# A minibinder against dephospho-CoA kinase

The starting design is a 72-residue minibinder, two helices joined by a loop, set against a bacterial dephospho-CoA kinase. However plausible they look, all structures and binding effects here are computed, not measured.

Target: MNIGICGKAGTGKTVVADHLVKRYGYKRHAVADEVKRIAVRLFKMKKKDRKLLQDIGFKMREIRPTIWIDFLVDQIKGKDRIVVDDIRYPNEYEALKGEGFKIIRVVADREICIKRLSKRDGTAAVERLDDESETAMDEAKIENILDGNLPLEEMLTQLDELLISLSKK

Starting design: MTEEERRKDERRAEIGQGRYKLYKQRERFLYENGLDEGSPENNSDETAEELLRIMDEFEREFEEFDKALEAL

The predicted pose of the binder on its target:
Amino acid sequence: MNIGICGKAGTGKTVVADHLVKRYGYKRHAVADEVKRIAVRLFKMKKKDRKLLQDIGFKMREIRPTIWIDFLVDQIKGKDRIVVDDIRYPNEYEALKGEGFKIIRVVADREICIKRLSKRDGTAAVERLDDESETAMDEAKIENILDGNLPLEEMLTQLDELLISLSKK
Amino acid sequence: MTEEERRKDERRAEIGQGRYKLYKQRERFLYENGLDEGSPENNSDETAEELLRIMDEFEREFEEFDKALEAL
């Protein structure tokens, strides 16, 4: 069973991906992985450059809106126990669904997300919650919801129960 | 559970522990070199060629764990 994770920054989706890797032997793939590789290889990026990464991501999508997800799908074709944890756009969601992925949305209250982001990345990171890349999935109808407000162990128990339910379909 | 099934489960757990350790090493590498969203704005001490070599090495090591799991 392949899993996609959708969720805003600060909801706990990294914790979900980590658990799938550790407990269930999943292999993590990110849509952004090829963006980062291009930044290093072609632009010789040696330090965090958010602007460069956003520009690479955006400009290639202007050429072909699905370019990054198409590449990811080609890399994982025919594989199982894959988790993709950085779904940001509806066309990525639709492509992964078309490959048979089960998509889980991690949700948490905005105030909790703000608190987590401010503590980890500073107050400037809070403005990212309103970026297009963080809001593009707001209206997508995703049936599998995970409560990111819960304490860690309770959220992971909910995840384990959800995975059992999904494996029976 | 048969003896064979139990041995396979134990071997899978061993491979999984090593694979998870590799996964955490990769995450630390990305963070330390500005390739994670939470990374500080430090310069990496590595050249771009060295970063790519290390990224490729992680991929190769993951492939070895995947082959070991498939062989069970």
């Amino acid at each position: 069973m392949n899993i996609g994770i959708c969720g805003k920054a600060g909801t706990g989706k990294t914790v979900v991906a980590d658990h799938l890797v550790k407990r269930y032997g999943y292999k993590r793939h990110a849509v952004a992985d090829e963006v980062k590789r291009i930044a290093v290889r072609l632009f010789k990026m040696k330090k965090k450059d958010r602007k460069l990464l956003q520009d690479i991501g955006f400009k290639m999508r202007e050429i072909r809106p699905t370019i990054w997800i198409d590449f990811l799908v080609d890399q994982i074709k025919g594989k199982d126990r894959i988790v993709v944890d950085d779904i940001r756009y509806p066309n990525e969601y639709e492509a992964l669904k078309g490959e048979g992925f089960k998509i889980i949305r991690v949700v948490a209250d905005r105030e909790i997300c703000i608190k987590r982001l401010s503590k980890r990345d500073g107050t400037a990171a809070v403005e990212r919650l309103d970026d297009e890349s963080e809001t593009a999935m707001d209206e997508a109808k995703i049936e599998n919801i995970l409560d990111g407000n819960l304490p860690l162990e309770e959220m992971l128990t909910q995840l384990d129960e959800l995975l059992i339910s999904l494996s029976k379909k | 559970m048969t003896e064979e099934e139990r041995r396979k489960d134990e071997r899978r757990a061993e491979i999984g522990q090593g694979r998870y350790k590799l996964y955490k090493q990769r995450e630390r590498f990305l963070y330390e070199n500005g390739l994670d969203e939470g990374s500080p704005e430090n310069n990496s001490d590595e050249t771009a060629e060295e970063l790519l070599r290390i990224m490729d090495e992680f991929e190769r090591e993951f492939e070895e764990f995947d082959k070991a799991l498939e062989a069970l």

On binder helix 1, Tyr20 and Tyr23 lie against the target's Asp18 and Val21, while Lys24, Arg26 and Glu27 pair with its Asp18, Asp33 and Arg28. The binder's loop hydrogen-bonds through its backbone to the target's Lys36, Lys46 and Lys48. Helix 2 rests Leu51, Leu52 and Met55 on the target helix bearing Arg37 and Val40.

Each design is built on, and compared with, the best design so far. Edits always refer to binder positions.

## Helix 1 and the loop

Judge the Y20W + S44E design: does predicted binding drop?

Result: Yes, sharply, and no reliable pose emerges. Tyr20 had hydrogen-bonded to the target's Asp18, which tryptophan may be unable to reach in the same way. Ser44 had paired backbones with target Lys46. Either edit could be responsible.

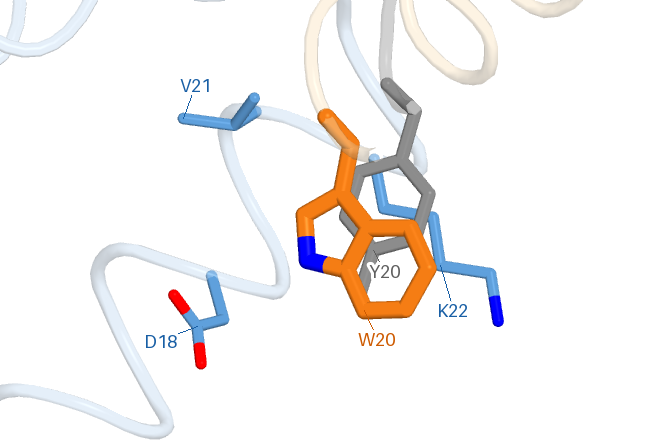
Y20W beside target Asp18, Val21 and Lys22, with the old side chain gray, the new one orange and target residues blue. Here and below, any dashes link polar atoms that lie close in one sampled model; some don't hold up in repeat predictions, and the text doesn't count them.

Is E37D + E49D something I'd regret ordering?

Result: No, predicted binding improves, and both edits are kept. In the loop, Asp37 retains the backbone bond to target Lys48 and switches its salt bridge from Arg128 to Arg88. On helix 2, Asp49 pairs with target Lys44, where glutamate had no lasting partner. Shorter acids may fit these basic surroundings better, though their contributions cannot be separated.

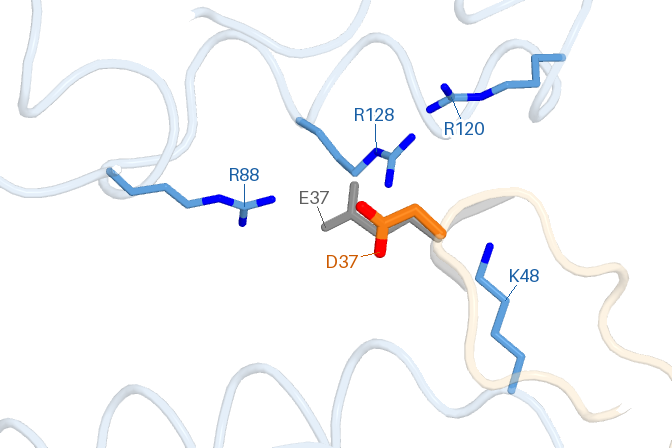
E37D with target Lys48, Arg88, Arg120 and Arg128.

How does S39Q affect the computed favourability of binding?

Result: It goes down. Ser39 had bonded through its backbone to target Lys48; glutamine leans on target Asp121 instead. Binder Asp36 picks up a bond to Lys48 and Asp37 changes partners, but Leu35 and Ala48 lose their contacts with target Val40 and Lys44. The longer side chain seems to unseat the loop.

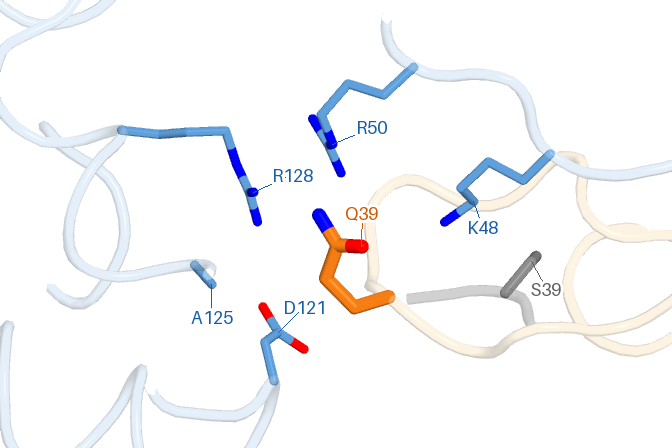
S39Q with target Lys48, Arg50 and Asp121, the old binder overlaid on the new pose.

Will R19M + K24R + E27D let the binder engage the target more strongly?

Result: No, less strongly in the prediction, and in a different pose. On helix 1, Met19 cannot reproduce arginine's hydrogen bonds to the backbone of target Gly25 and Tyr26. The salt bridges from positions 24 and 27 to target Asp18 and Arg28 also vanish, and Asp27 ends up beside the like-charged Asp18. Preserving those two charges does not preserve their pairings here.

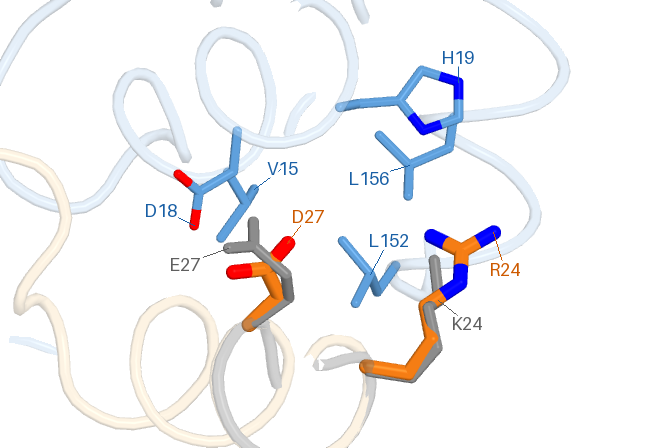
E27D and K24R with target Val15, Asp18, His19 and Leu152, the old binder overlaid on the new pose.

Consider R26K + G38K: does modelled binding drop?

Result: Yes, it drops. Lys26 loses arginine's salt bridge to target Asp33. In the loop, where glycine only grazed the target, Lys38 brings a positive charge near its Arg120, probably a repulsive encounter. Salt bridges from binder Lys24, Asp37 and Asp66 disappear too.

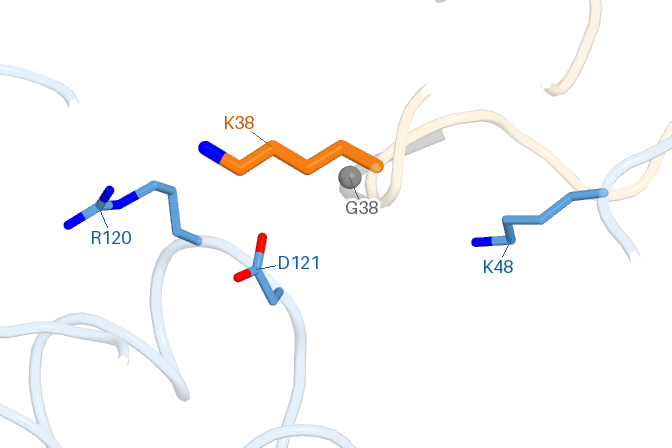
G38K with target Lys48, Arg120 and Asp121.

## Helix 2 and its neighbours

Would I regret ordering E27Y + L51Q?

Result: Probably; predicted binding gets much worse, with no dependable pose. Tyrosine cannot form Glu27's salt bridge to target Arg28, and glutamine puts a polar group where Leu51 brushed target Val40 and Met45. Both are plausible costs.

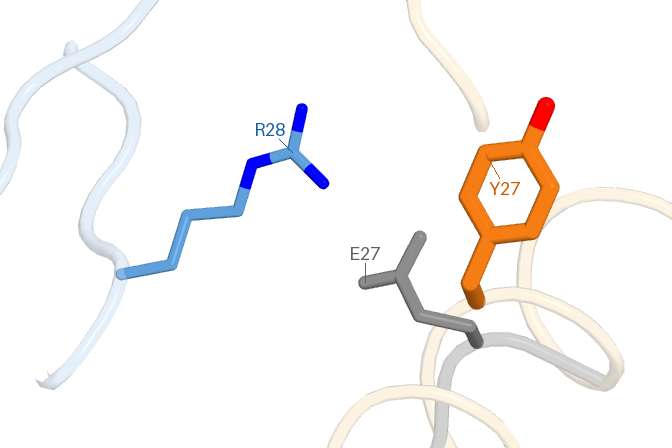
E27Y beside target Arg28.

What does S39N + D49N + M55L do to the computed favourability of binding?

Result: It falls steeply, and the binder finds no clear placement. The edits enlarge the loop serine bonded to target Lys48, neutralise the acid paired with Lys44, and put a branched side chain where flexible methionine lay against Arg37. None can be blamed individually.

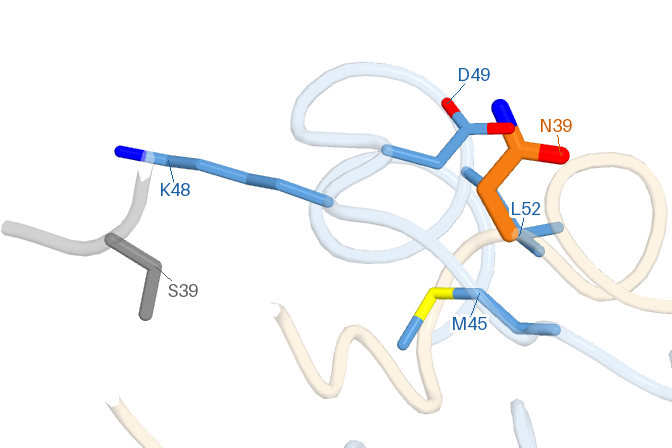
S39N with target Met45, Lys48, Asp49 and Leu52, the variant overlaid on the earlier pose.

Will S39A + A48I + M55L strengthen the binder's hold?

Result: No, the expected hold is far weaker, without a trustworthy pose. Isoleucine may crowd the spot where Ala48 met target Lys44. This design also removes Ser39's hydroxyl and again replaces Met55, so the cause remains open.

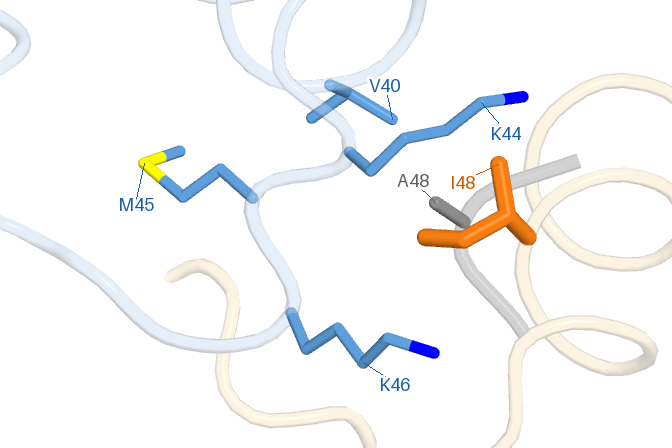
A48I with target Val40, Lys44, Met45 and Lys46.

## The lysine-rich patch and its flanks

Judge N43E: does predicted binding drop?

Result: No, it climbs, and the edit is kept. Asparagine lay against target Lys47, whereas glutamate lies against Lys46. An acid plausibly suits this run of lysines, although no salt bridge appears.

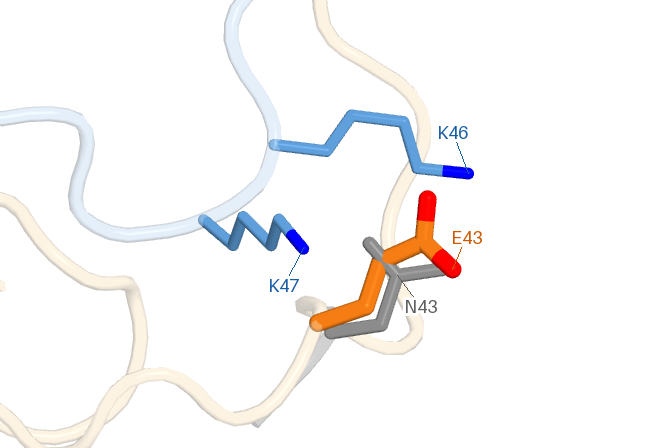
N43E beside target Lys46 and Lys47.

Is Y23D + L35V an order I'd regret?

Result: Probably; modelled binding is much worse and the pose changes. Tyr23's ring had covered target Asp18, Val21 and Arg28, while aspartate pairs with Lys22 instead. Val35 loses leucine's contact with target Val40 and its backbone bond to Lys36. One new salt bridge apparently cannot make up for the lost packing.

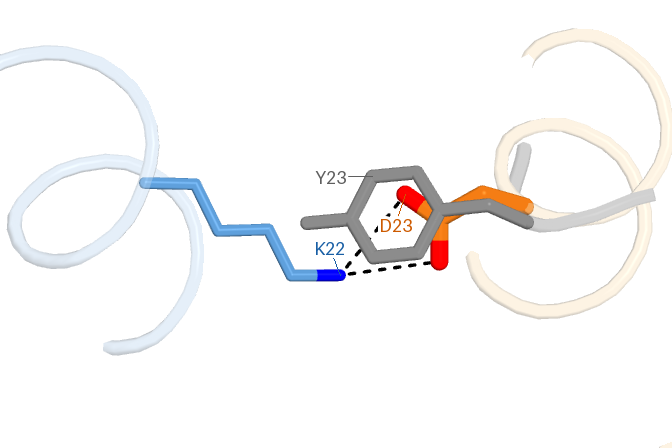
Y23D beside target Lys22, the old binder overlaid on the new pose.

How is the computed favourability of binding affected by A13M + R19Q + L52M?

Result: It goes down greatly, leaving no credible pose. Ala13 had no persistent contact. Gln19 may be too short for arginine's bonds to the target backbone at Gly25 and Tyr26, and Met52 may fit less well than leucine against Arg37 and Arg41.

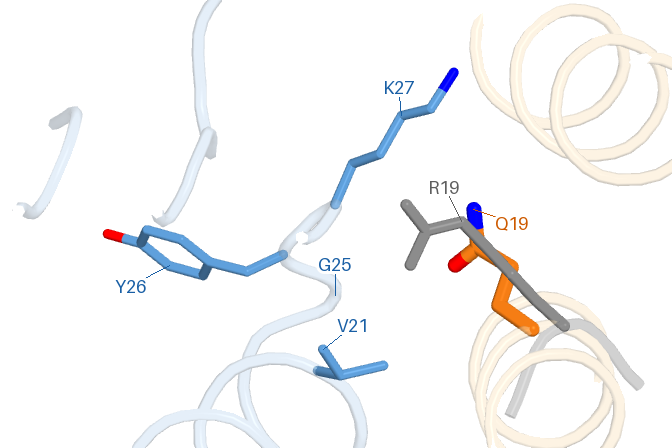
R19Q with target Val21, Gly25, Tyr26 and Lys27, the variant overlaid on the earlier pose.

Will E41D + E46L + F62A let the binder engage more strongly?

Result: Yes, much more strongly in the prediction, and all three are kept. Glu41 only skimmed target Lys47, but Asp41 forms a salt bridge with Lys48. Leu46, like the glutamate before it, hardly meets target Lys46, and Ala62 gives up phenylalanine's slight contact with Lys27. Helix 1 resettles: Arg12 gains target Tyr24 and Arg81, and Arg19 gains Val21, while Arg19 and both binder tyrosines shed some earlier contacts. The salt bridge is an attractive explanation, but is not tested alone.

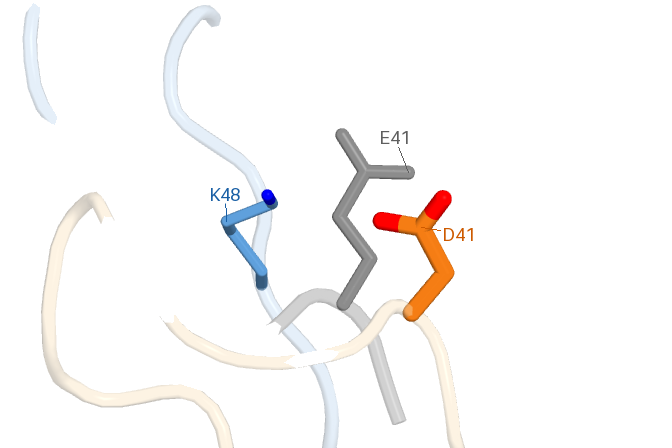
E41D beside target Lys48.

Weigh up S39D + L52W: does expected binding drop?

Result: Yes, heavily, with no convincing pose. Tryptophan may be too bulky for Leu52's place among target Arg37, Val40 and Arg41. Aspartate might seem a match for target Lys48, but it could disturb Ser39's close fit there.

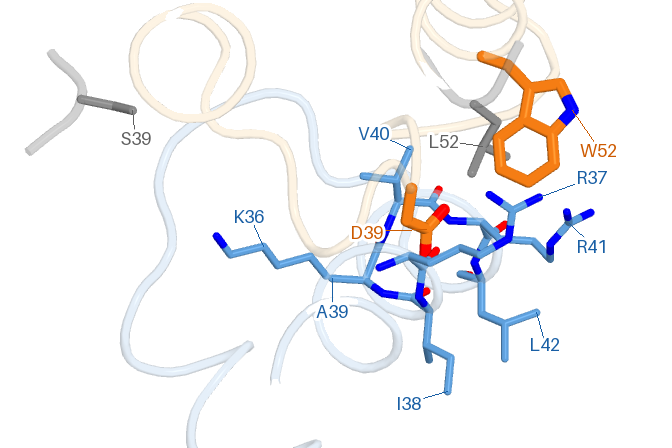
L52W and S39D with target Lys36, Arg37, Val40 and Arg41, the variant overlaid on the earlier pose.

Would I regret ordering E43P?

Result: Not really; predicted binding is about the same, so Glu43 stays. Proline rests on target Lys47 rather than Lys46. Binder Leu46 gains a backbone bond to Lys46, while Leu35 and Ala48 each lose some packing. Position 43 evidently does not require a charge, and loop shape may matter as much.

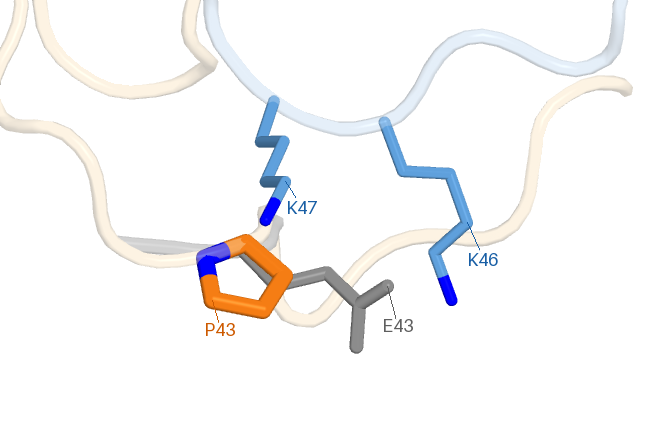
E43P beside target Lys46 and Lys47.

## Along helix 2 and the loop

How does D56E + D66A affect the modelled favourability of binding?

Result: It falls a long way. On helix 2, Glu56 keeps the salt bridge to target Arg37, but Ala66 loses the one to Lys27. Binder Arg12 leaves target Tyr24 and Arg81, although the binder's tyrosines and Asp49 regain contacts. These mixed changes do not clearly explain so large a decline.

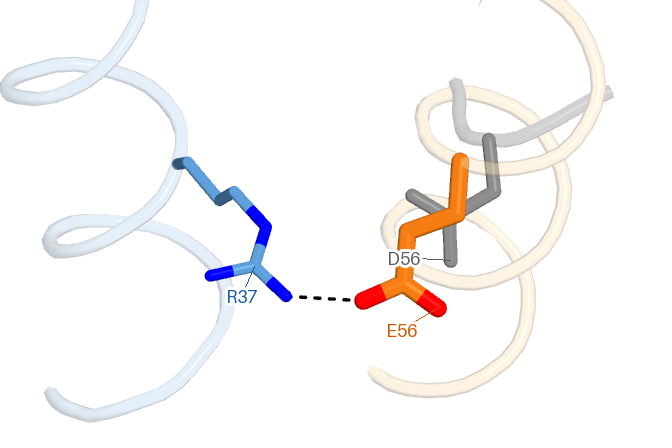
D56E beside target Arg37.

Will D37A + N42G + D66N make the binder engage more strongly?

Result: No, about as strongly by prediction, and the edits are not kept. Ala37 loses its backbone bond to target Lys48 and its salt bridge, by now with Arg50. Gly42 stays as peripheral as asparagine was, and Asn66 loses the pairing with target Lys27. A new backbone bond from binder Gly34 to Lys48 may compensate. Losing Asp66's charge is therefore not always costly.

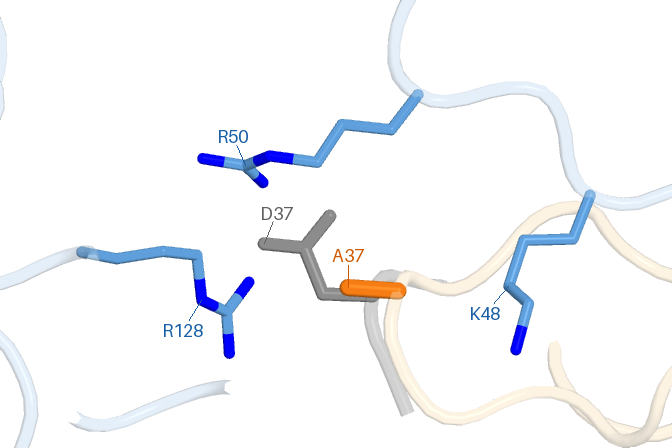
D37A with target Lys48, Arg50 and Arg128.

Judge L35G: does predicted binding drop?

Result: Yes, drastically, and no reliable pose remains. Leu35 had nestled against target Val40 and Met45 while its backbone bonded to Lys36. Glycine removes that hydrophobic anchor and probably loosens the loop. Here a single edit accounts for the loss.

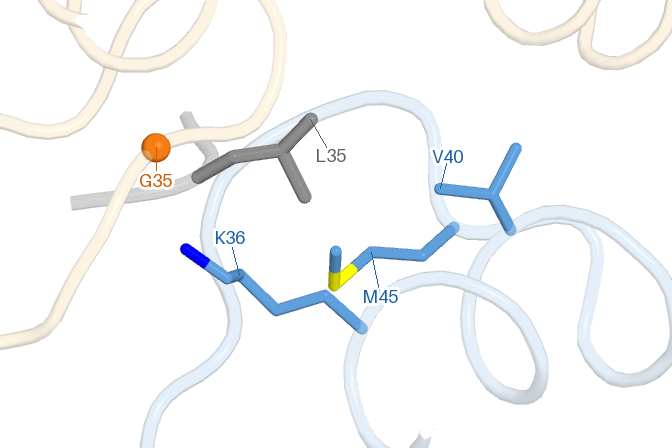
L35G with target Lys36, Val40 and Met45.

## What this target wants

The best design overall carries E37D + E41D + N43E + E46L + E49D + F62A. Its interface is confidently modelled, and its predicted binding is far better than the starting design's.

Final design: MTEEERRKDERRAEIGQGRYKLYKQRERFLYENGLDDGSPDNESDLTADELLRIMDEFEREAEEFDKALEAL

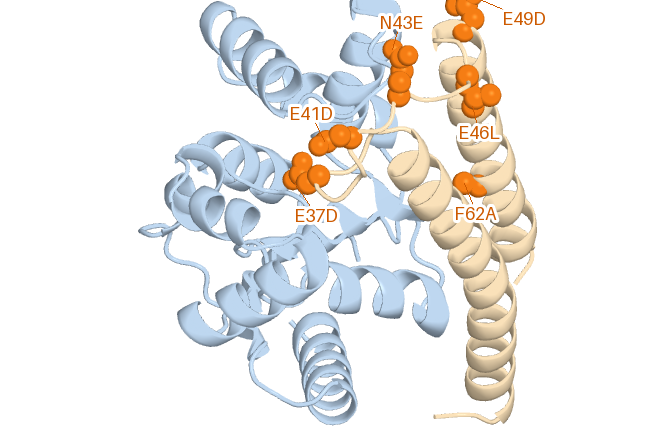
The final complex, target pale blue and binder pale orange, with side chains that differ from the start shown as orange spheres.

The predictions favor an acidic loop whose backbone lies along the target's Lys46 and Lys48. Binder Asp41 and Asp37 pair with target Lys48 and Arg50, though Asp37 can be replaced in at least one combination. Position 43 accepts glutamate or proline. The clearest single-edit lessons are to keep the hydrophobic Leu35 and to prefer serine over glutamine at 39; no design that replaces Ser39 holds up.

The helices' preferences are less certain, because their edits come in groups. On helix 1, the predictions favor Arg19 reaching the target backbone, tyrosines at 20 and 23 covering the patch around target Val21, and Lys24 and Arg26 facing target Asp18 and Asp33. On helix 2, they favor a small Ala48, nonpolar Leu51, Leu52 and Met55 against the helix bearing target Val40, and Asp56 paired with its Arg37.

The changes to avoid, by the same predictions, are stripping out those hydrophobic contacts, adding bulk at 39, 48 or 52, and placing a positive charge near the target's Arg120.